Researcher: The target is a CBS-domain-containing membrane protein from Dethiosulfovibrionaceae.

Target sequence: MTIIMTAGDLMKRDLSAVLETDTVADALRVLHSHRLSGVPVVDAYWRLVGFFSEADALELALPTTAQILQQESFLFDEEKLLSAQFARIYSQPVSKYMQRPPLSVHPSAHILSVAQLMLDKKLYRIAVTDRDVLVGVLDQSDFCEYLLAQVGPS

Starting nanobody, numbered sequentially along the chain: QVQLQESGGGLVQAGGSLRLSCAASGRPPTIYRYGWFRQAPGKEREFVAAINWSGSNINYADSVKGRFTISRDNAKNTVYLQMNSLKPEDTAVYYCAASQVLSLGGYYDYWGQGTQVTVSS

Computed backbone of the complex, before any changes:
Amino acid sequence: MTIIMTAGDLMKRDLSAVLETDTVADALRVLHSHRLSGVPVVDAYWRLVGFFSEADALELALPTTAQILQQESFLFDEEKLLSAQFARIYSQPVSKYMQRPPLSVHPSAHILSVAQLMLDKKLYRIAVTDRDVLVGVLDQSDFCEYLLAQVGPS
Amino acid sequence: QVQLQESGGGLVQAGGSLRLSCAASGRPPTIYRYGWFRQAPGKEREFVAAINWSGSNINYADSVKGRFTISRDNAKNTVYLQMNSLKPEDTAVYYCAASQVLSLGGYYDYWGQGTQVTVSS
Repeated sequence: MTIIMTAGDLMKRDLSAVLETDTVADALRVLHSHRLSGVPVVDAYWRLVGFFSEADALELALPTTAQILQQESFLFDEEKLLSAQFARIYSQPVSKYMQRPPLSVHPSAHILSVAQLMLDKKLYRIAVTDRDVLVGVLDQSDFCEYLLAQVGPS
Repeated sequence: QVQLQESGGGLVQAGGSLRLSCAASGRPPTIYRYGWFRQAPGKEREFVAAINWSGSNINYADSVKGRFTISRDNAKNTVYLQMNSLKPEDTAVYYCAASQVLSLGGYYDYWGQGTQVTVSS
């Protein structure tokens, strides 16, 4: 009885990615359209160069505390401030704002080590790479589904 | 489900111009990338041009660079191929293709039925 215990055994191979030269808007459309928490960013040779998440997108869109205070308006318009902040960034390359270097694991990495890394780094999704080429992704939910399958209903 | 319909093909003399259109309909997903492909009789289908959602990434086959221009109108869910300085070698059925994501291998999820372009000498 051999238990499959590596990232390569558990990862999803049906991948979505964006190019490093795509815009923030391009990445956001992919995240939204496919209900993804994050998307790998690749170069023209399918090598992983970054990662862009919903958290990254939200941080870019939210005004800083300093920007809020600079409005100096008793009835400031949060929608206009949010729109102005987003307008500065959405047409820029995603590579300017993506996580670098991207955290990834090799397909041979043991799934317990991957799970621990994801918890330590507070990652909901992590890329799997082989010689820098993107070959898979893992979500925390993949581990939970695997665990459930191991115990089954009694 | 996305359906693609090409239009604008026809017969044109060498040196002339045509503008192809491809309208995407059905349940409207965000189309990440459109591509144009062409297939001459007895030949394999070949890549012509591609454009991402924002227009920030545009690619052309070497054989059409400087003569063809791809563009898209996201409000109309339509992609265009402006073909100038047409040559008899451009004669082919032109196919519109679309994908919702970038994937390894550059595959497209949806394909139109094609529109004939014929360039006479």

Modeller: All structures and outcomes here come from computation, and none has been measured.

Researcher: The binder's Ser103, in CDR3, only grazes the target's Trp46. Should serine 103 to threonine count as a gain-of-binding variant?

Modeller: No, predicted binding is about the same. Threonine also just brushes Trp46, so its extra methyl seems to add little. The starting design remains the current lead.

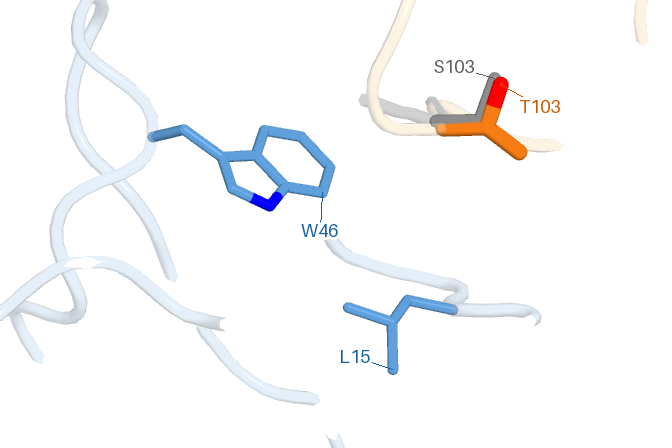
Serine 103 to threonine near the target's Leu15 and Trp46, with the old side chain gray, the new one orange and target residues blue. Only one of the repeated predictions is pictured each time, with dashes for its possible hydrogen bonds; only those that persist from model to model count as bonds in the text.

Researcher: In CDR2, Asn57 hydrogen-bonds to the target's Thr21 and Asp22 and rests against Thr21. Is asparagine 57 to leucine deleterious?

Modeller: Yes, predicted binding falls sharply, so Asn57 stays. The variant has no reliable placement on the target. Leucine is similar in size but lacks the amide, which suggests this polar loop needs a hydrogen-bonding partner.

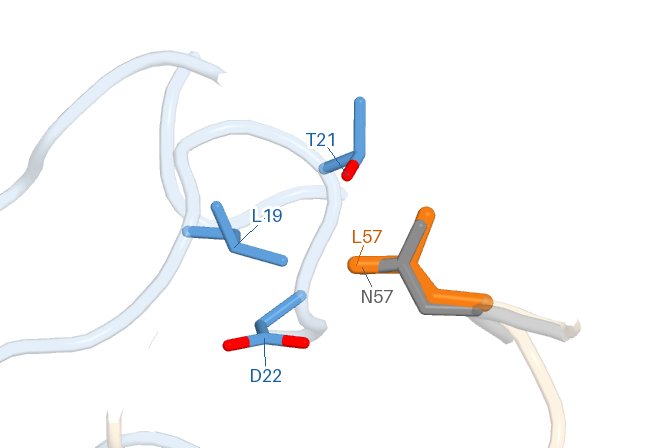
Asparagine 57 to leucine, overlaid on the earlier pose, with the target's Leu19, Thr21 and Asp22.

Researcher: The binder's Ser54 hydrogen-bonds to the target's Asp26 through both backbone and side chain. Which direction does binding move with serine 54 to glycine?

Modeller: Downward in the prediction, and serine is kept. The pose becomes uncertain. Glycine removes the hydroxyl and may loosen the turn that presents the backbone to Asp26.

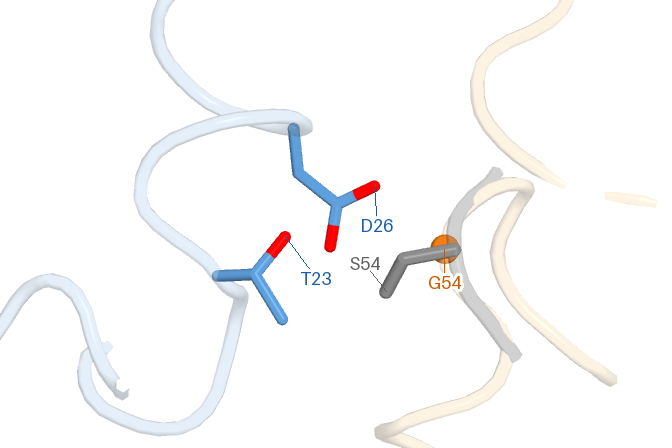
Serine 54 to glycine beside the target's Thr23 and Asp26.

Researcher: Leu102, in CDR3, nestles against the target's Ala17, Val18, Leu19 and Trp46. Would leucine 102 to methionine be a gain?

Modeller: No, it is a large predicted loss, with no dependable pose, so leucine stays. Both are hydrophobic, but this patch may suit a compact, branched side chain better than a long, flexible one.

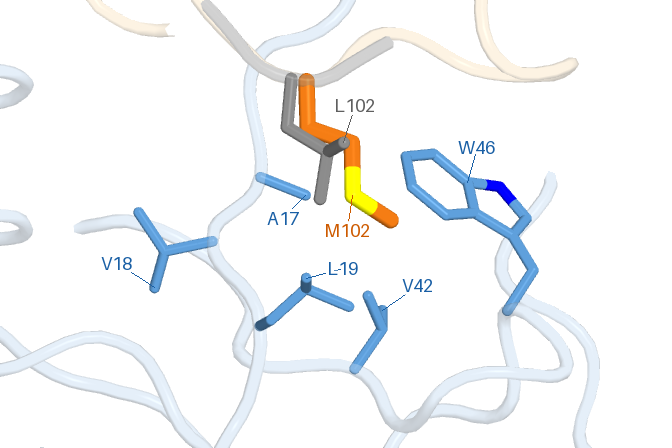
Leucine 102 to methionine among the target's Ala17, Val18, Leu19, Val42 and Trp46.

Researcher: The binder's Leu104 also lies against the target's Trp46. Does leucine 104 to arginine harm binding?

Modeller: No, it is predicted to help, and this variant becomes the current lead. Arg104 still lies on Trp46, while the binder's Val101 loses contact with the target's Ser16. Arginine can pair its positive charge with an aromatic ring, which is one possible reason, though the contacts alone do not explain the gain.

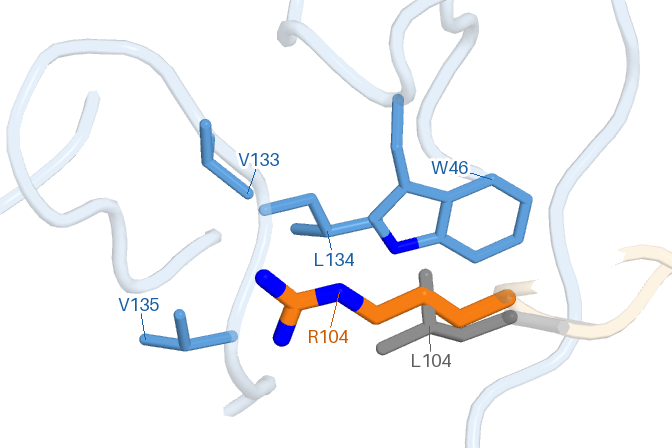
Leucine 104 to arginine with the target's Trp46, Val133, Leu134 and Val135.

Researcher: Ser99, in CDR3, has no consistent contact with the target. Where does binding go with serine 99 to arginine?

Modeller: Steeply downward in the model, so the edit is dropped. No trustworthy pose emerges, and there is no lost serine contact to blame. A long, charged side chain may disturb the shape of CDR3.

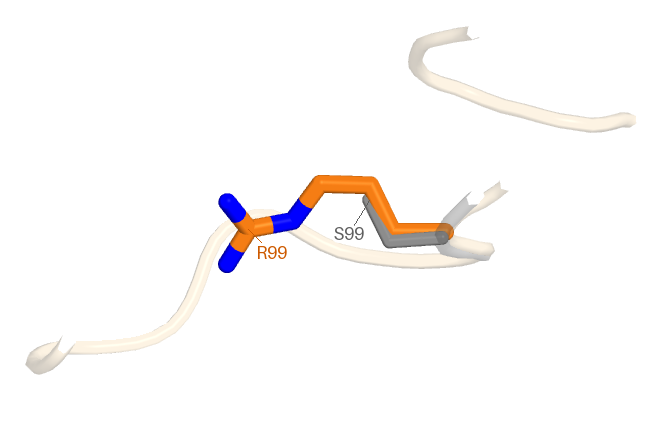
Serine 99 to arginine, with no target residue close enough to be drawn.

Researcher: The backbone of the binder's Gln100 hydrogen-bonds to the target's His34. Is glutamine 100 to histidine a gain-of-binding variant?

Modeller: No, it is predicted to bind far worse and is not kept. Its placement is unreliable. Histidine has the same backbone groups, so perhaps its rigid ring is hard to accommodate beside His34.

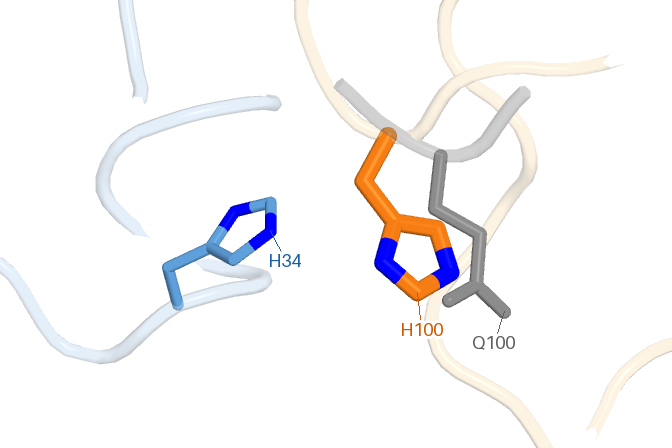
Glutamine 100 to histidine next to the target's His34.

Researcher: Back at the binder's Leu102, which touches the target's Ala17, Val18, Leu19 and Trp46, is leucine 102 to tyrosine deleterious?

Modeller: Yes, strongly so in the prediction, and leucine stays. Tyr102 forms a backbone-to-backbone hydrogen bond with Ala17 and still touches Leu19 and Trp46, but no longer packs against Ala17 or Val18. The binder's Val101 regains the target's Ser16, while its Thr30 loses a hydrogen bond to the target's Ser33. The ring probably fits the patch less snugly.

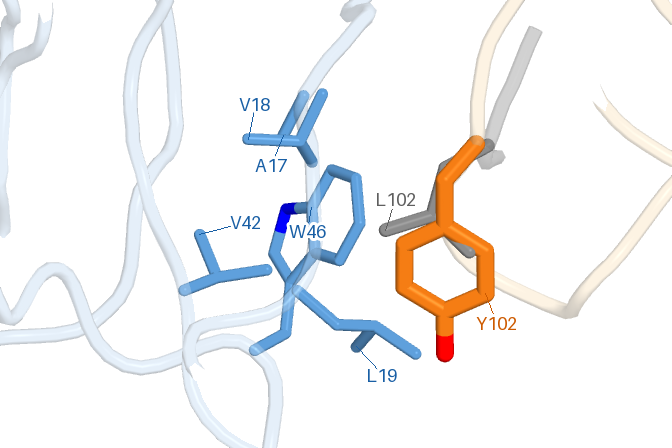
Leucine 102 to tyrosine among the target's Ala17, Val18, Leu19, Val42 and Trp46.

Researcher: In CDR1, Thr30 leans on the target's Arg29 and hydrogen-bonds to its Ser33. Which way does binding move with threonine 30 to aspartate?

Modeller: Predicted binding stays roughly flat, and the current lead keeps threonine. Asp30 holds the Arg29 contact and adds a salt bridge to it, but gives up the Ser33 bond. The exchange seems to cancel out.

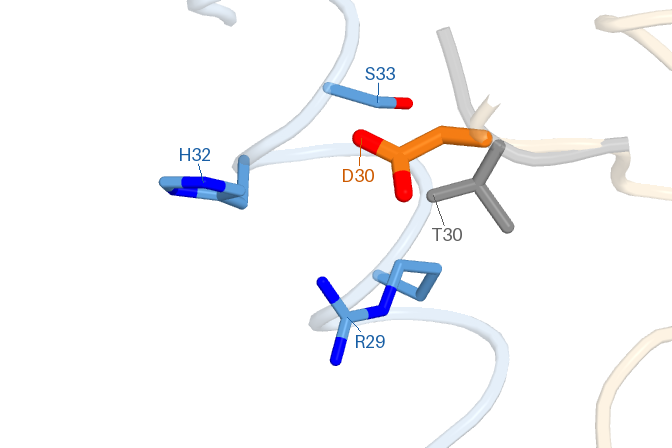
Threonine 30 to aspartate near the target's Arg29, His32 and Ser33.

Researcher: The binder's Leu102 still covers the target's patch of Ala17, Val18, Leu19 and Trp46. Should leucine 102 to phenylalanine be considered a gain?

Modeller: No, predicted binding is much weaker, the pose is in doubt, and the edit is discarded. With methionine, tyrosine and phenylalanine all faring badly, leucine's shape appears to matter beyond its hydrophobicity.

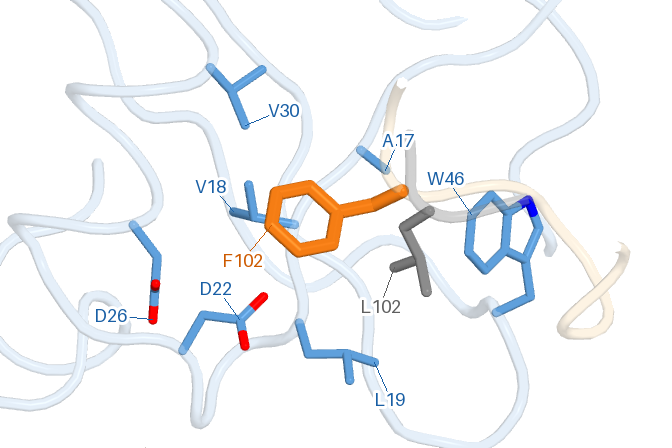
Leucine 102 to phenylalanine with the target's Ala17, Val18, Leu19, Asp22, Asp26, Val30 and Trp46.

Researcher: Pro29, in CDR1, makes no stable contact with the target. Is proline 29 to aspartate harmful?

Modeller: No, it is advantageous in the prediction and joins Arg104 in the current lead. The backbones of the binder's Asp29 and Ile31 now hydrogen-bond to the target's Arg29. Its Ser54 gains contact with the target's Thr23, and its Ser56 bonds to the backbone of the target's Thr21. Meanwhile, the binder's Thr30 loses its Arg29 contact and Ser33 bond, and its Trp53 leaves the target's Ala25. No salt bridge appears, so removing proline may help chiefly by letting CDR1 rearrange.

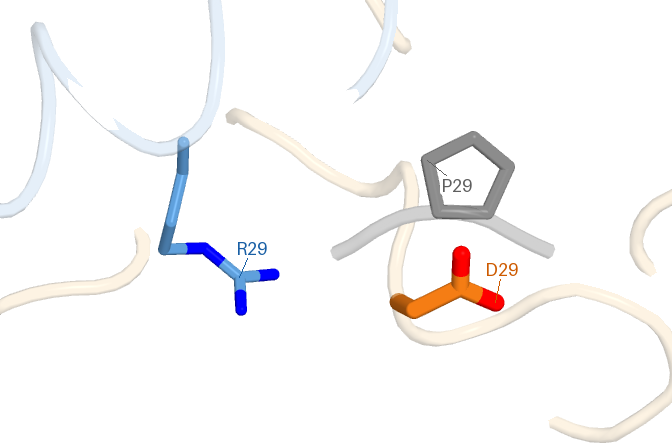
Proline 29 to aspartate by the target's Arg29, with the old binder overlaid on the new pose.

Researcher: The binder's Gln100 holds the target's His34 through its backbone. Which direction does binding take with glutamine 100 to threonine?

Modeller: Upward, as modelled, and the current lead takes this edit too. Thr100 keeps the backbone bond and adds a side-chain hydrogen bond to His34. The binder's Val101 now touches the target's Val30, and its Leu102 bonds backbone to backbone with the target's Ala17. A short side chain with a hydroxyl may let CDR3 settle in a way that glutamine and histidine do not.

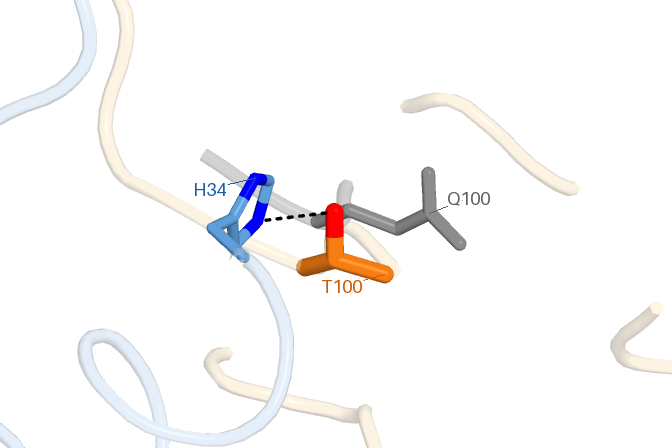
Glutamine 100 to threonine next to the target's His34.

Researcher: In CDR2, Trp53 lies against the target's Arg29. Does tryptophan 53 to arginine qualify as a gain?

Modeller: No, predicted binding drops heavily, so tryptophan remains. Arg53 still touches Arg29 but brings like charges together, and the binder's Ile31 loses its backbone bond to that arginine. Repulsion probably replaces a favorable pairing of ring and charge.

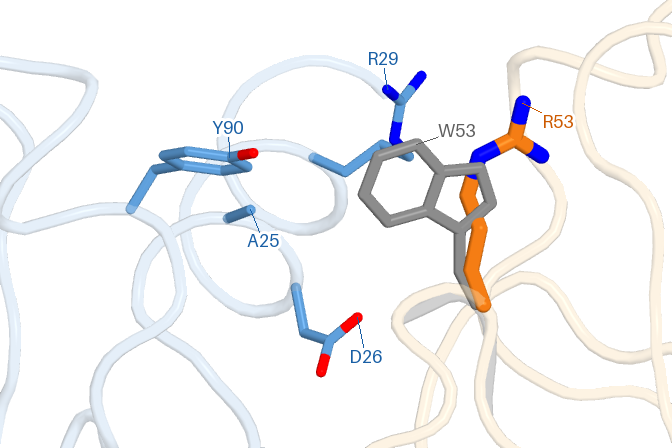
Tryptophan 53 to arginine near the target's Ala25, Asp26, Arg29 and Tyr90.

Researcher: The binder's Ser56 hydrogen-bonds to the backbone of the target's Thr21. Is serine 56 to leucine deleterious?

Modeller: Yes, severely in the prediction, and it is set aside. Leu56 trades that bond for contact with the target's Thr23 and Ser91. The binder's Asn52 gains packing against the target's Asp26, but its Ser54 and Val101 lose the target's Thr23 and Ser16, respectively, and its Thr100 loses the side-chain bond to His34. The added bulk seems to shift the binder as far away as CDR3.

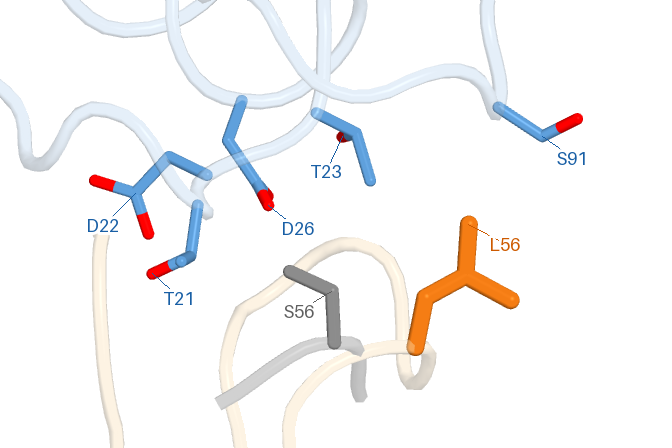
Serine 56 to leucine with the target's Thr21, Asp22, Thr23, Asp26 and Ser91.

Researcher: Again starting from the binder's Ser56, bonded to the target's Thr21 backbone, how does binding move with serine 56 to proline?

Modeller: Downward in the prediction, though less than with leucine, so serine stays. Pro56 touches the target's Thr23 but makes no bond to Thr21. The binder's Tyr32 and Asn52 gain packing against the target's Asp26, and its Trp53 regains the target's Ala25, but Asn52 loses its hydrogen bond to the target's Asp22. As with leucine, extra packing apparently cannot replace the hydroxyl.

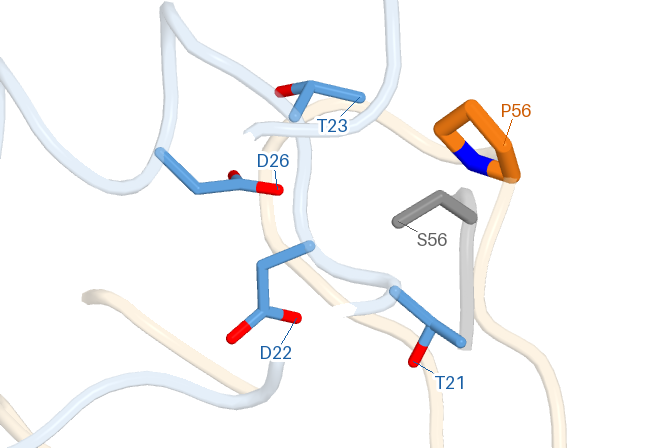
Serine 56 to proline with the target's Thr21, Asp22, Thr23 and Asp26.

Researcher: Which design comes out best overall?

Modeller: The one combining leucine 104 to arginine, proline 29 to aspartate and glutamine 100 to threonine. It is predicted to bind far better than the starting nanobody, with a confidently modelled interface.

Its sequence is: QVQLQESGGGLVQAGGSLRLSCAASGRPDTIYRYGWFRQAPGKEREFVAAINWSGSNINYADSVKGRFTISRDNAKNTVYLQMNSLKPEDTAVYYCAASTVLSRGGYYDYWGQGTQVTVSS

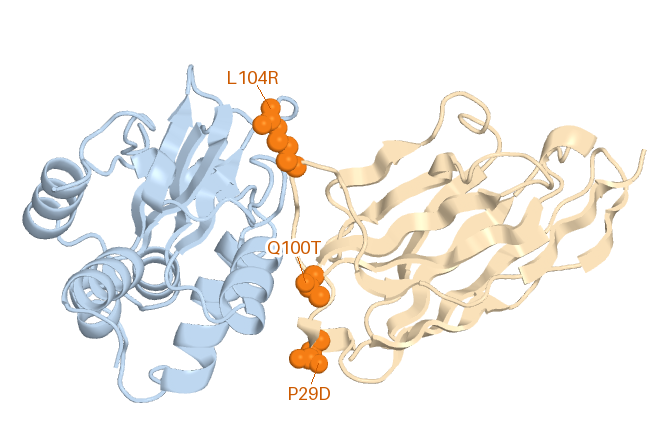
The final complex, with the target pale blue, the binder pale orange and side chains that differ from the start as orange spheres.

Researcher: What does this target want from a binder?

Modeller: The predictions favor a polar network around the target's Thr21, Asp22 and Asp26, supplied by the binder's Tyr32, Asn52, Ser54, Ser56 and Asn57. At the target's Arg29, they favor aromatic Trp53 alongside CDR1 backbone bonds, with aspartate preferred to proline at binder position 29.

In CDR3, they favor the small hydroxyl side chain of Thr100 at the target's His34, Val101 packed alongside, branched Leu102 on the hydrophobic patch from Ala17 to Leu19 and Trp46, and Arg104 against that tryptophan. Binder positions 30 and 103 tolerate the substitutions tried.

They argue against removing polar side chains at binder positions 54, 56 and 57, placing arginine at 53 or 99, putting histidine at 100, or replacing Leu102 with a longer or aromatic residue.